# A nanobody against a Marinimicrobia glutaredoxin

The surface this nanobody covers, on a glutaredoxin from a Marinimicrobia bacterium, has two main parts. One is a loop bearing a tryptophan and a proline. The other is a stretch of strand and helix where hydrophobic side chains lie among glutamates.

Target sequence: MNQEQKDLVKNTINSNKIFVMLKGTPEQPRCGFSNRVVQVLNHFDVEYSSLNVFDNVELMNLIKEYSNWPTTPQLYVNGELIGGCDIVEELAQNGELKNILDKAK

Starting nanobody: EVQLQASGGGLVQAGGSLRLSCAASGSIVNIIVMAWYRQSPGKERELVAKSAGRYTIYADSVKGRFTISNDAAKNTVDLQMNSLKPEDTAVYYCNAKYGNLYDDGDRLKSVWGQGTQVTVSS

In silico complex, binder last:
Amino acid sequence: MNQEQKDLVKNTINSNKIFVMLKGTPEQPRCGFSNRVVQVLNHFDVEYSSLNVFDNVELMNLIKEYSNWPTTPQLYVNGELIGGCDIVEELAQNGELKNILDKAK
Amino acid sequence: EVQLQASGGGLVQAGGSLRLSCAASGSIVNIIVMAWYRQSPGKERELVAKSAGRYTIYADSVKGRFTISNDAAKNTVDLQMNSLKPEDTAVYYCNAKYGNLYDDGDRLKSVWGQGTQVTVSS
Repeated sequence: MNQEQKDLVKNTINSNKIFVMLKGTPEQPRCGFSNRVVQVLNHFDVEYSSLNVFDNVELMNLIKEYSNWPTTPQLYVNGELIGGCDIVEELAQNGELKNILDKAK
Repeated sequence: EVQLQASGGGLVQAGGSLRLSCAASGSIVNIIVMAWYRQSPGKERELVAKSAGRYTIYADSVKGRFTISNDAAKNTVDLQMNSLKPEDTAVYYCNAKYGNLYDDGDRLKSVWGQGTQVTVSS
């Protein structure tokens, strides 16, 4: 991955303090895992930006390479990968996700 | 393919400590999640600790007593168990979830190690 590609990924992930890479959109998730992450974010009523991977498969692959995380969805807070669906739900259930999201206020 | 080898179990007095180790081996390793589970006779396997990225998740019954850590250079995950209680007696299993960056699947692959017995005497 060259520097231009790294800069593109960093700009995408940091487009908002909370960023999520999804299959589909927040309004119309296109897979169950993406829908579950959107529902968690809706519960906390936070502002976030998103990438629909179907709109830009090349950028999706660059983000996966950048984070070394092979699955979709992916949640980022303050430019740091939190995890995919399972980790996000587990952090929500144990109360830690609220603290993580509050740091992006 | 990933293979896991758990070790470090044994007999220990209540209040004592043990350190379990789970070594990963194989020709491809993109392990994303490492976890320890345990199973007592007649009970279902339960999560003890999970390490994923920079986050760790512990069962309520072990918080403050157990610590999961990994060594990326050795491809191992360890479970430090302090202040052991008789109810911690179980077979402990390590689990890894992994995937290839260029696979189009949404799920990680899962592999289990062989169990290691921990027995805590009162």

Residues are numbered sequentially along each chain, not by an antibody scheme. At the outset, the binder's CDR1 and CDR3 meet the target loop around Trp69 and Pro70, while CDR2 covers the strand and helix from target Glu80 to Leu91. All structures here are computed, as is every verdict on whether binding rises, falls or holds; nothing is measured. Each round mutates the running best, initially the starting nanobody, and is compared with it.

## Round 1: Arg107Ile

Binder Arg107, in CDR3, rests against target Phe33. With isoleucine in its place, computed binding is about the same, and the running best stands. Ile107 also meets Phe33, which suggests that this contact needs some hydrocarbon surface but no positive charge.

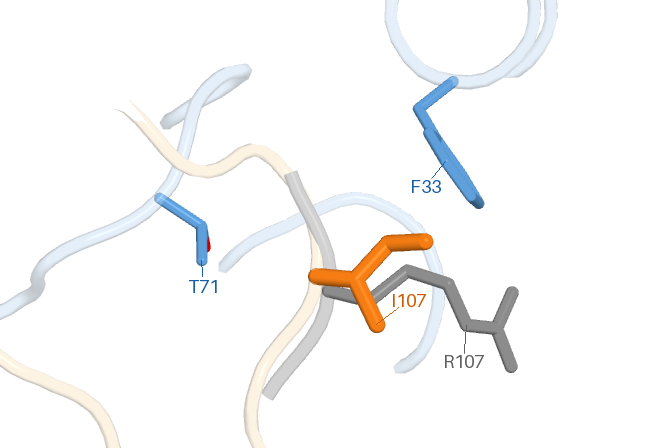
Arg107Ile near target Phe33 and Thr71, with the old side chain gray, the new one orange and target residues blue. In every panel, a dashed line is a polar contact in that particular model; the text counts only contacts that most of the models share.

## Round 2: Lys50Arg and Thr56Asn

In CDR2, Lys50 forms a salt bridge with target Glu90, while Thr56 only grazes target Glu96. The double mutant underperforms badly in silico and is set aside. It cannot be placed reliably on the target. Arginine keeps the charge but may fit the bridge poorly, although Thr56Asn could also be responsible.

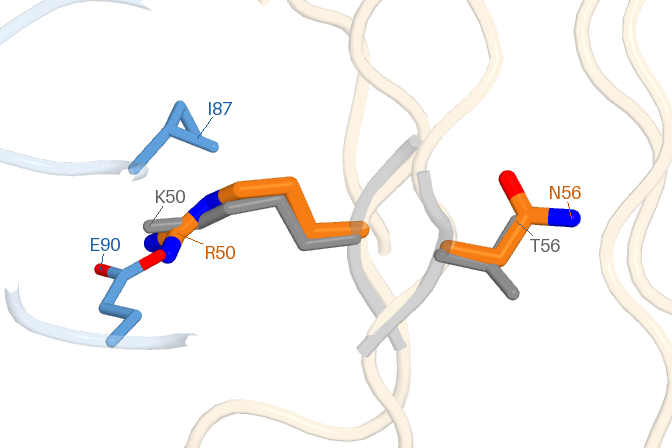
Lys50Arg and Thr56Asn, laid onto the earlier design's pose, with target Ile87 and Glu90.

## Round 3: Tyr55Lys and Asp106Glu

Tyr55 of CDR2 lies against target Ile82, Leu91 and Ile100. Asp106 of CDR3 touches target Phe33 and forms a salt bridge with target Lys23. Together the mutations are expected to reduce affinity, so neither is kept. The binding mode is uncertain. Lysine would bring charge to a hydrophobic patch, and glutamate might overshoot the bridge, but these effects cannot be separated.

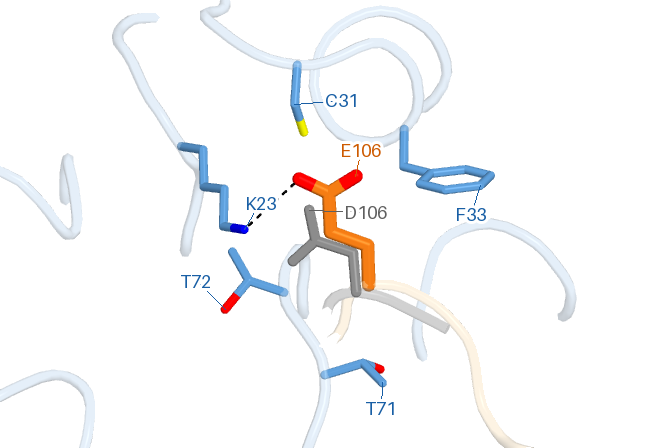
Asp106Glu with target Lys23, Cys31, Phe33, Thr71 and Thr72.

## Round 4: Val33Ile and Leu101Ile

Binder Val33, in CDR1, makes no consistent target contact, while Leu101 of CDR3 meets target Asn68, Trp69 and Pro70. The modelled interface improves, and this pair enters the running best.

Ile33 reaches target Trp69 and Ile87, plausibly filling a hydrophobic gap with its extra carbon. Ile101 leaves Trp69, keeps Asn68 and Pro70, and adds target Lys64 and Glu65. Either mutation, or both, could supply the gain.

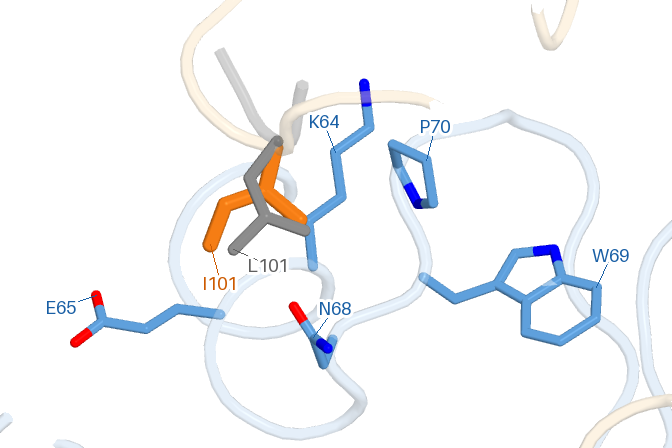
Leu101Ile with target Lys64, Glu65, Asn68, Trp69 and Pro70.

## Round 5: Ile32Ala and Gly105Asp

Ile32 of CDR1 touches target Trp69 and Pro70, and Gly105 of CDR3 just brushes Pro70. Computed binding goes up, and both mutations are carried forward.

Ala32 keeps only Trp69, and Asp105 lightly touches target Thr71. More happens nearby: binder Asn30 gains contact with Pro70 and a hydrogen bond to target Asn68, and binder Tyr102 hydrogen-bonds to target Glu65, though Ile101 loses Asn68. The loops seem to settle differently, but this round cannot show which mutation is responsible.

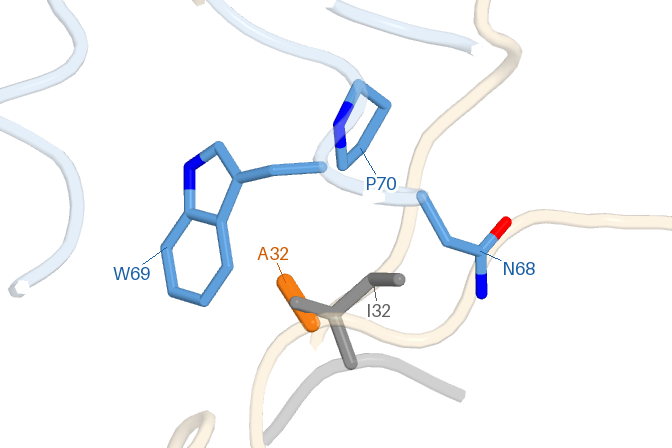
Ile32Ala with target Asn68, Trp69 and Pro70.

## Round 6: Ile31Trp and Ile57Val

Ile31 of CDR1 has marginal contact with target Asn68, and Ile57 of CDR2 leans on target Glu90. The pair is expected to reduce affinity sharply and is dropped. No dependable complex emerges. Tryptophan might crowd the target loop, or valine might leave a gap beside Glu90.

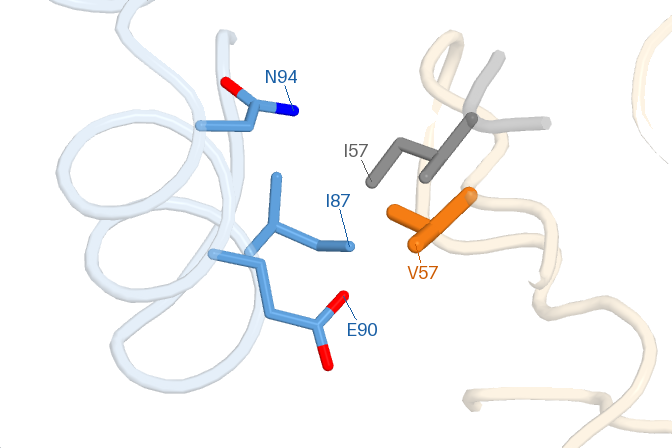
Ile57Val with target Ile87, Glu90 and Asn94.

## Round 7: Asp105Leu

Binder Asp105 makes only its light contact with target Thr71. With leucine here, the modelled interface deteriorates severely, so aspartate stays.

Leu105 skims target Pro70, Thr71 and Thr72. Binder Ile101 regains Asn68, but Tyr102 loses its packing against Glu65, and Asp106 loses its contact and backbone hydrogen bond with Thr72. Position 105 probably helps shape CDR3, perhaps through a turn that suits glycine or aspartate better than leucine.

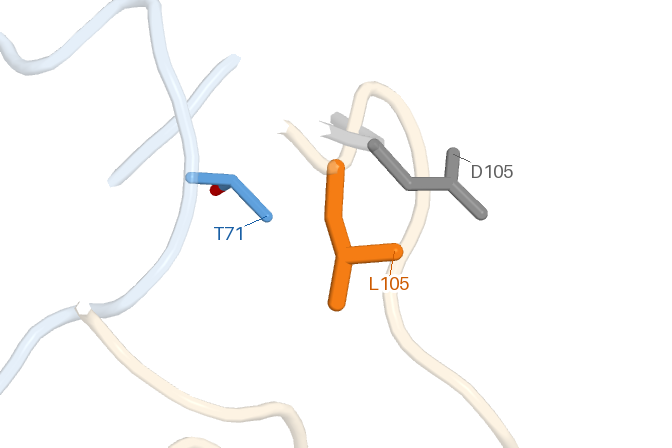
Asp105Leu beside target Thr71.

## Round 8: Asn100Val

Binder Asn100, in CDR3, sits at the fringe of target Pro70. Valine leaves computed binding essentially level and is not adopted. Its contact with Pro70 is equally faint, so the switch from polar to hydrophobic probably has little to act on.

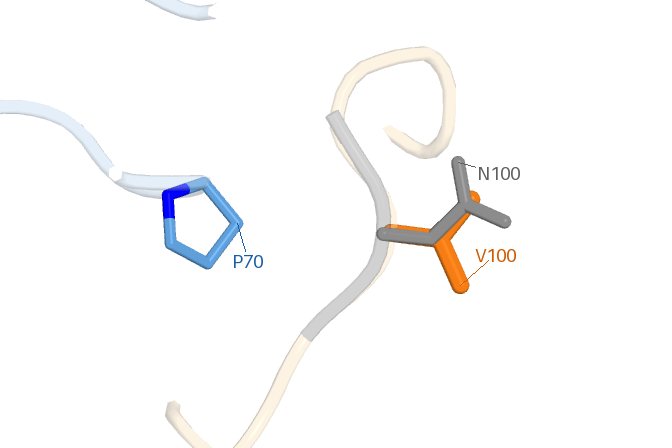
Asn100Val beside target Pro70.

## Round 9: Asn30Lys

Asn30 of CDR1 hydrogen-bonds to target Asn68 and touches Pro70. On mutation to lysine, computed binding goes down steeply, and the running best is unchanged.

Lys30 retains both interactions and adds packing against Asn68, yet binder Tyr102 loses both its hydrogen bond and its packing with target Glu65. The longer, charged side chain may disturb how the neighbouring loops sit.

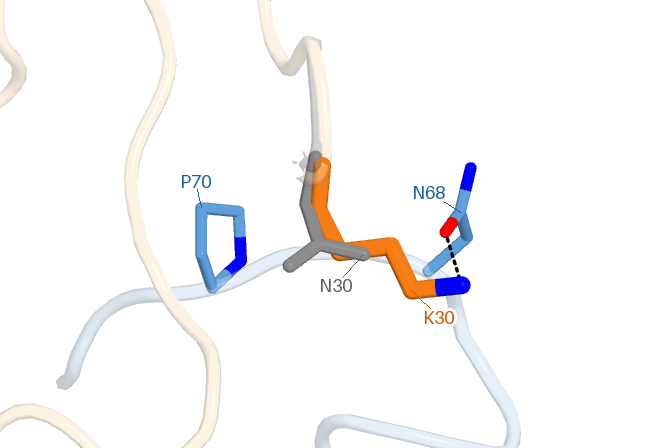
Asn30Lys with target Asn68 and Pro70.

## Round 10: Gly99Trp and Asp106Leu

In CDR3, Gly99 scarcely reaches target Pro70. Asp106 touches target Phe33, bridges to Lys23 and hydrogen-bonds to the backbone of Thr72. This variant underperforms by a wide margin in silico and is discarded. Its position on the target is unresolved. Leucine can form neither of aspartate's polar bonds, and tryptophan needs far more room than glycine, so either could be costly.

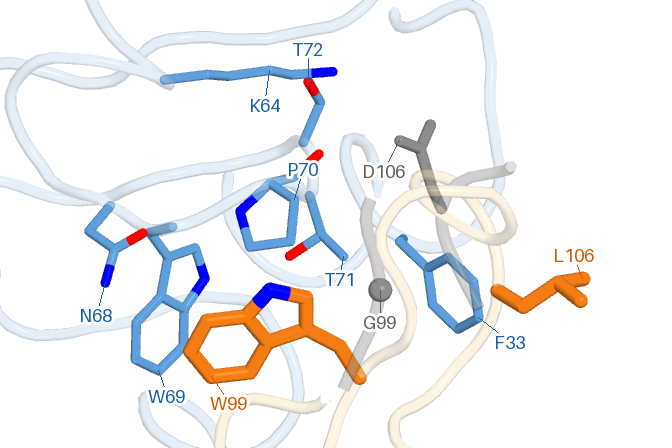
Gly99Trp and Asp106Leu with target residues including Phe33, Trp69, Pro70 and Thr72.

## Round 11: Gly99Asp

Binder Gly99, with its slight contact to target Pro70, now changes alone. Aspartate is expected to reduce affinity greatly, and glycine is retained. Again no trustworthy pose results. Both replacements tried here add a side chain, so the loop may need glycine's small size or backbone freedom.

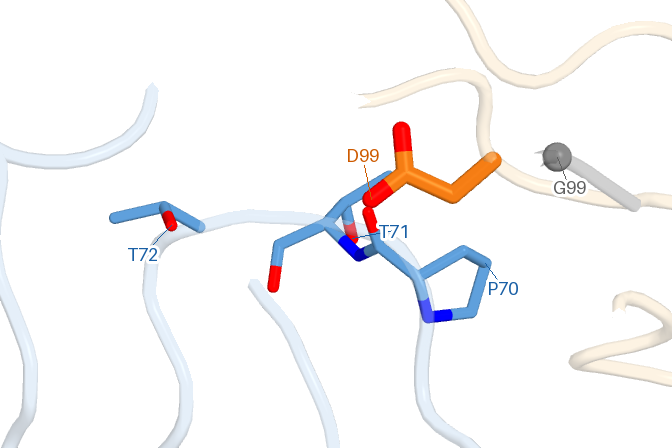
Gly99Asp, laid onto the earlier design's pose, with target Pro70, Thr71 and Thr72.

## Round 12: Gly53Trp

Gly53 of CDR2 is just within reach of target Trp69. The tryptophan variant underperforms in silico and goes no further. Trp53 touches target Leu81, and binder Ala32 picks up Pro70. These added contacts do not explain the decline; strain from replacing glycine is one possibility.

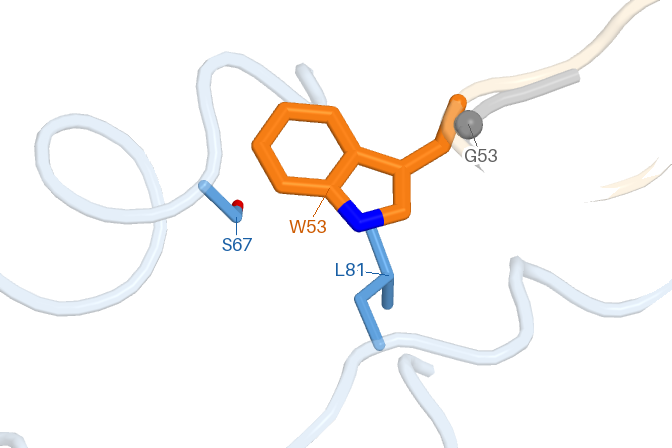
Gly53Trp with target Ser67 and Leu81.

## Round 13: Arg54Ala

Arg54 of CDR2 forms a salt bridge with Glu80 on the target's strand. Trimming it to alanine is expected to enhance affinity, and the mutant becomes the running best.

Ala54 still touches Glu80, and its backbone now hydrogen-bonds to the backbone of target Leu81. A small side chain probably lets the two main chains approach, which may be worth more than a flexible salt bridge.

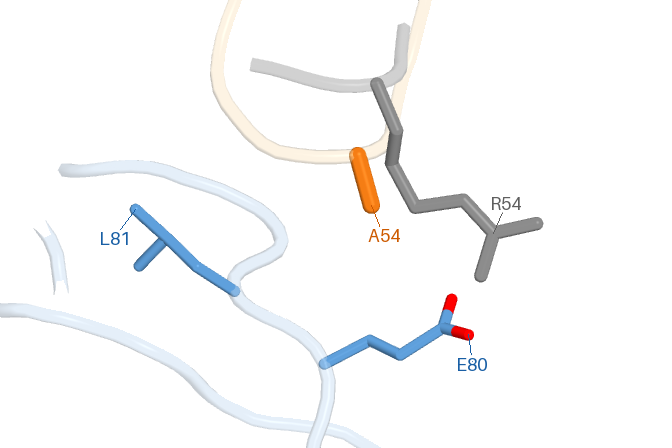
Arg54Ala with target Glu80 and Leu81.

## Round 14: Asn30Lys

This mutation returns with Ala54 in place, and binder Asn30 still engages target Asn68 and Pro70. The modelled interface deteriorates, so asparagine remains. Lys30 keeps Pro70 but this time loses the hydrogen bond to Asn68. The lost bond differs from round 9, but both results suggest that compact asparagine better supports the local polar contacts.

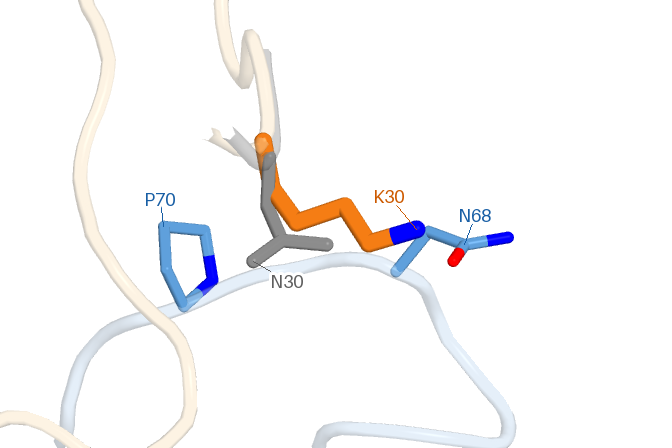
Asn30Lys in the Ala54 background, with target Asn68 and Pro70.

## Round 15: Leu108Tyr

Leu108 of CDR3 lies against target Pro70 and Thr71. Tyrosine performs about equally in silico, and leucine is kept.

Tyr108 retains Thr71, gives up Pro70 and hydrogen-bonds to target Asp86. Elsewhere, binder Ala32 gains Pro70 and Arg107 gains target Phe33, while binder Ile33 loses Trp69. The gains and losses appear to cancel.

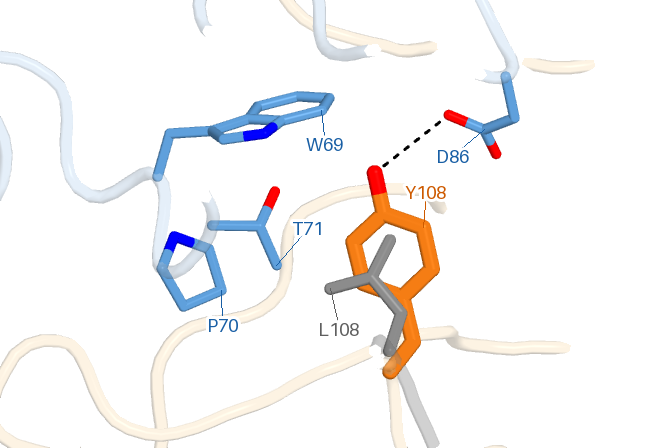
Leu108Tyr with target Trp69, Pro70, Thr71 and Asp86.

## Round 16: Ile31His and Ala54Asp

Binder Ile31 grazes target Asn68, while Ala54 touches target Glu80 and bonds backbone to backbone with Leu81. Computed binding goes down drastically, and neither mutation is retained. The complex cannot be modelled with confidence. Asp54 would put a negative charge beside Glu80, but histidine may contribute too, since both variants with a ring at position 31 fare poorly.

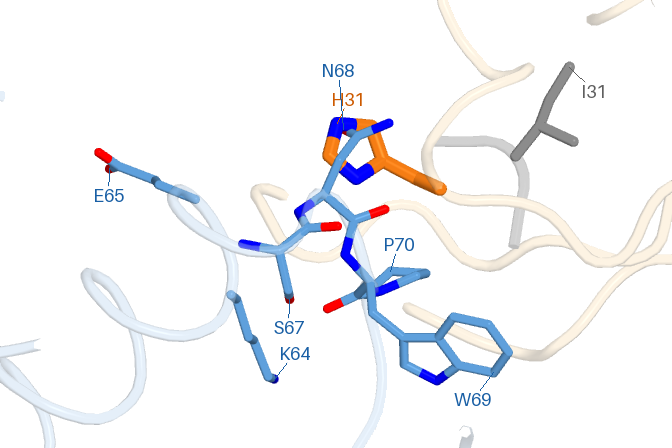
Ile31His, laid onto the earlier design's pose, with target residues including Asn68, Trp69 and Pro70.

## Round 17: Tyr55Val

By now binder Tyr55 contacts target Leu91, Glu96 and Ile100, with a hydrogen bond to Glu96. Valine outperforms it in silico and joins the running best.

Val55 sits against target Ile82 and Leu91, and binder Arg107 gains contact with target Phe33. A compact hydrophobic side chain seems to fit this patch well enough to outweigh the lost hydrogen bond.

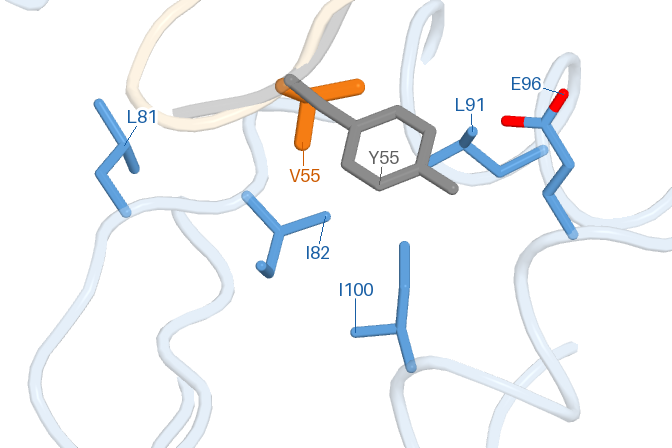
Tyr55Val with target Leu81, Ile82, Leu91, Glu96 and Ile100.

## Round 18: Lys50Tyr and Ala54Leu

Binder Lys50 holds its salt bridge to target Glu90, and Ala54 its backbone bond to target Leu81. With both replaced, the modelled interface deteriorates markedly, and the running best stands.

Tyr50 touches target Ile87 instead of Glu90, and Leu54 keeps Glu80 without the backbone bond. Binder Lys63 also loses a salt bridge to target Glu96, and Leu108 loses Pro70. Shedding these polar links probably explains the decline, though blame cannot be divided between the mutations.

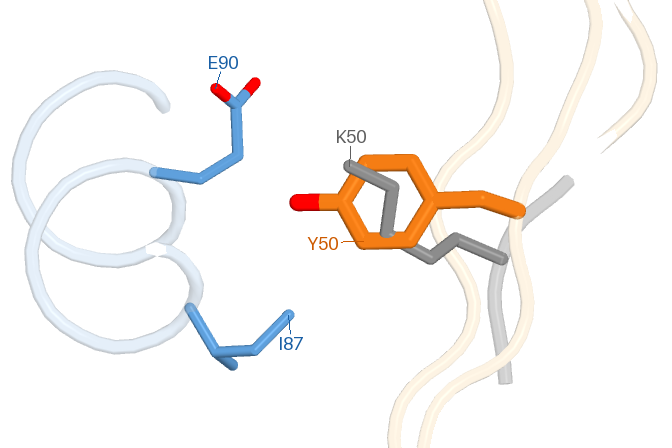
Lys50Tyr with target Ile87 and Glu90.

## Round 19: Ala32Ile

Binder Ala32 touches only target Trp69, and this mutation restores the starting residue. Computed binding goes down, so alanine stays.

Ile32 recovers Pro70 and binder Ile101 recovers Asn68, but Asn30 loses Asn68 and Pro70, and Tyr102 loses its hydrogen bond to Glu65. This reverses the rearrangement of round 5 with Asp105 still present, suggesting that the small alanine is what allows those contacts.

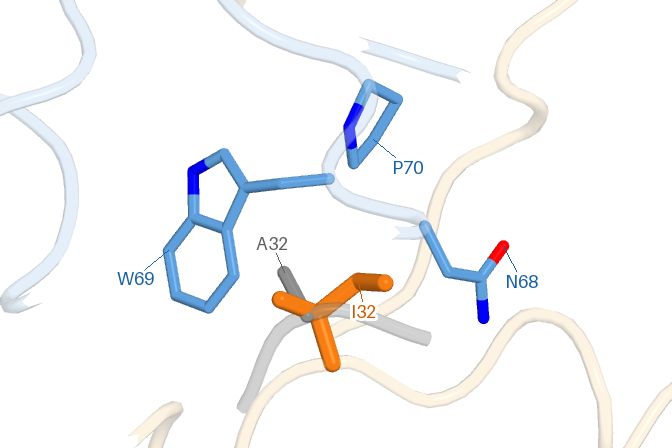
Ala32Ile with target Asn68, Trp69 and Pro70.

## What this target wants from a binder

The best design overall comes from round 17 and carries Ile32Ala, Val33Ile, Arg54Ala, Tyr55Val, Leu101Ile and Gly105Asp. Its modelled interface is confident, and it far outperforms the starting nanobody in silico.

Final nanobody: EVQLQASGGGLVQAGGSLRLSCAASGSIVNIAIMAWYRQSPGKERELVAKSAGAVTIYADSVKGRFTISNDAAKNTVDLQMNSLKPEDTAVYYCNAKYGNIYDDDDRLKSVWGQGTQVTVSS

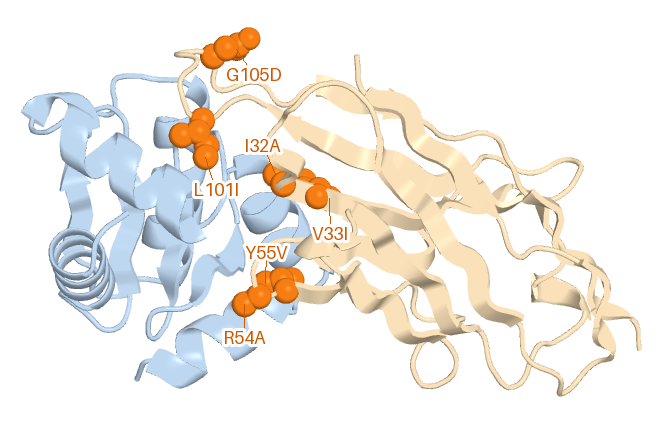
The final complex, with the target pale blue, the binder pale orange and side chains that differ from the start as orange spheres.

Around target Trp69 and Pro70, the predictions favor a small alanine at binder position 32, flanked by Asn30 bonding to target Asn68 and Ile33 reaching target Ile87. In CDR3, Ile101 and Tyr102 cover target Glu65, although the two isoleucines were only tested together. Along the target's strand, they favor small Ala54, whose backbone pairs with Leu81, and compact, hydrophobic Val55 against Ile82 and Leu91.

Charged partners complete the modelled interface: binder Lys50 with target Glu90, framework Lys63 with target Glu96, and Asp104 and Asp106 with target Lys23. Lys50 and Asp106 look worth preserving, though neither was mutated alone. Positions 100, 107 and 108 tolerate the one substitution tried at each.

The predictions argue against replacing Gly99, and against lysine at 30, isoleucine at 32, tryptophan at 53 and leucine at 105. Rings at 31 and bulky or acidic residues at 54 are also suspect. Overall, they favor side chains compact enough to let the loops settle close and form their hydrogen bonds.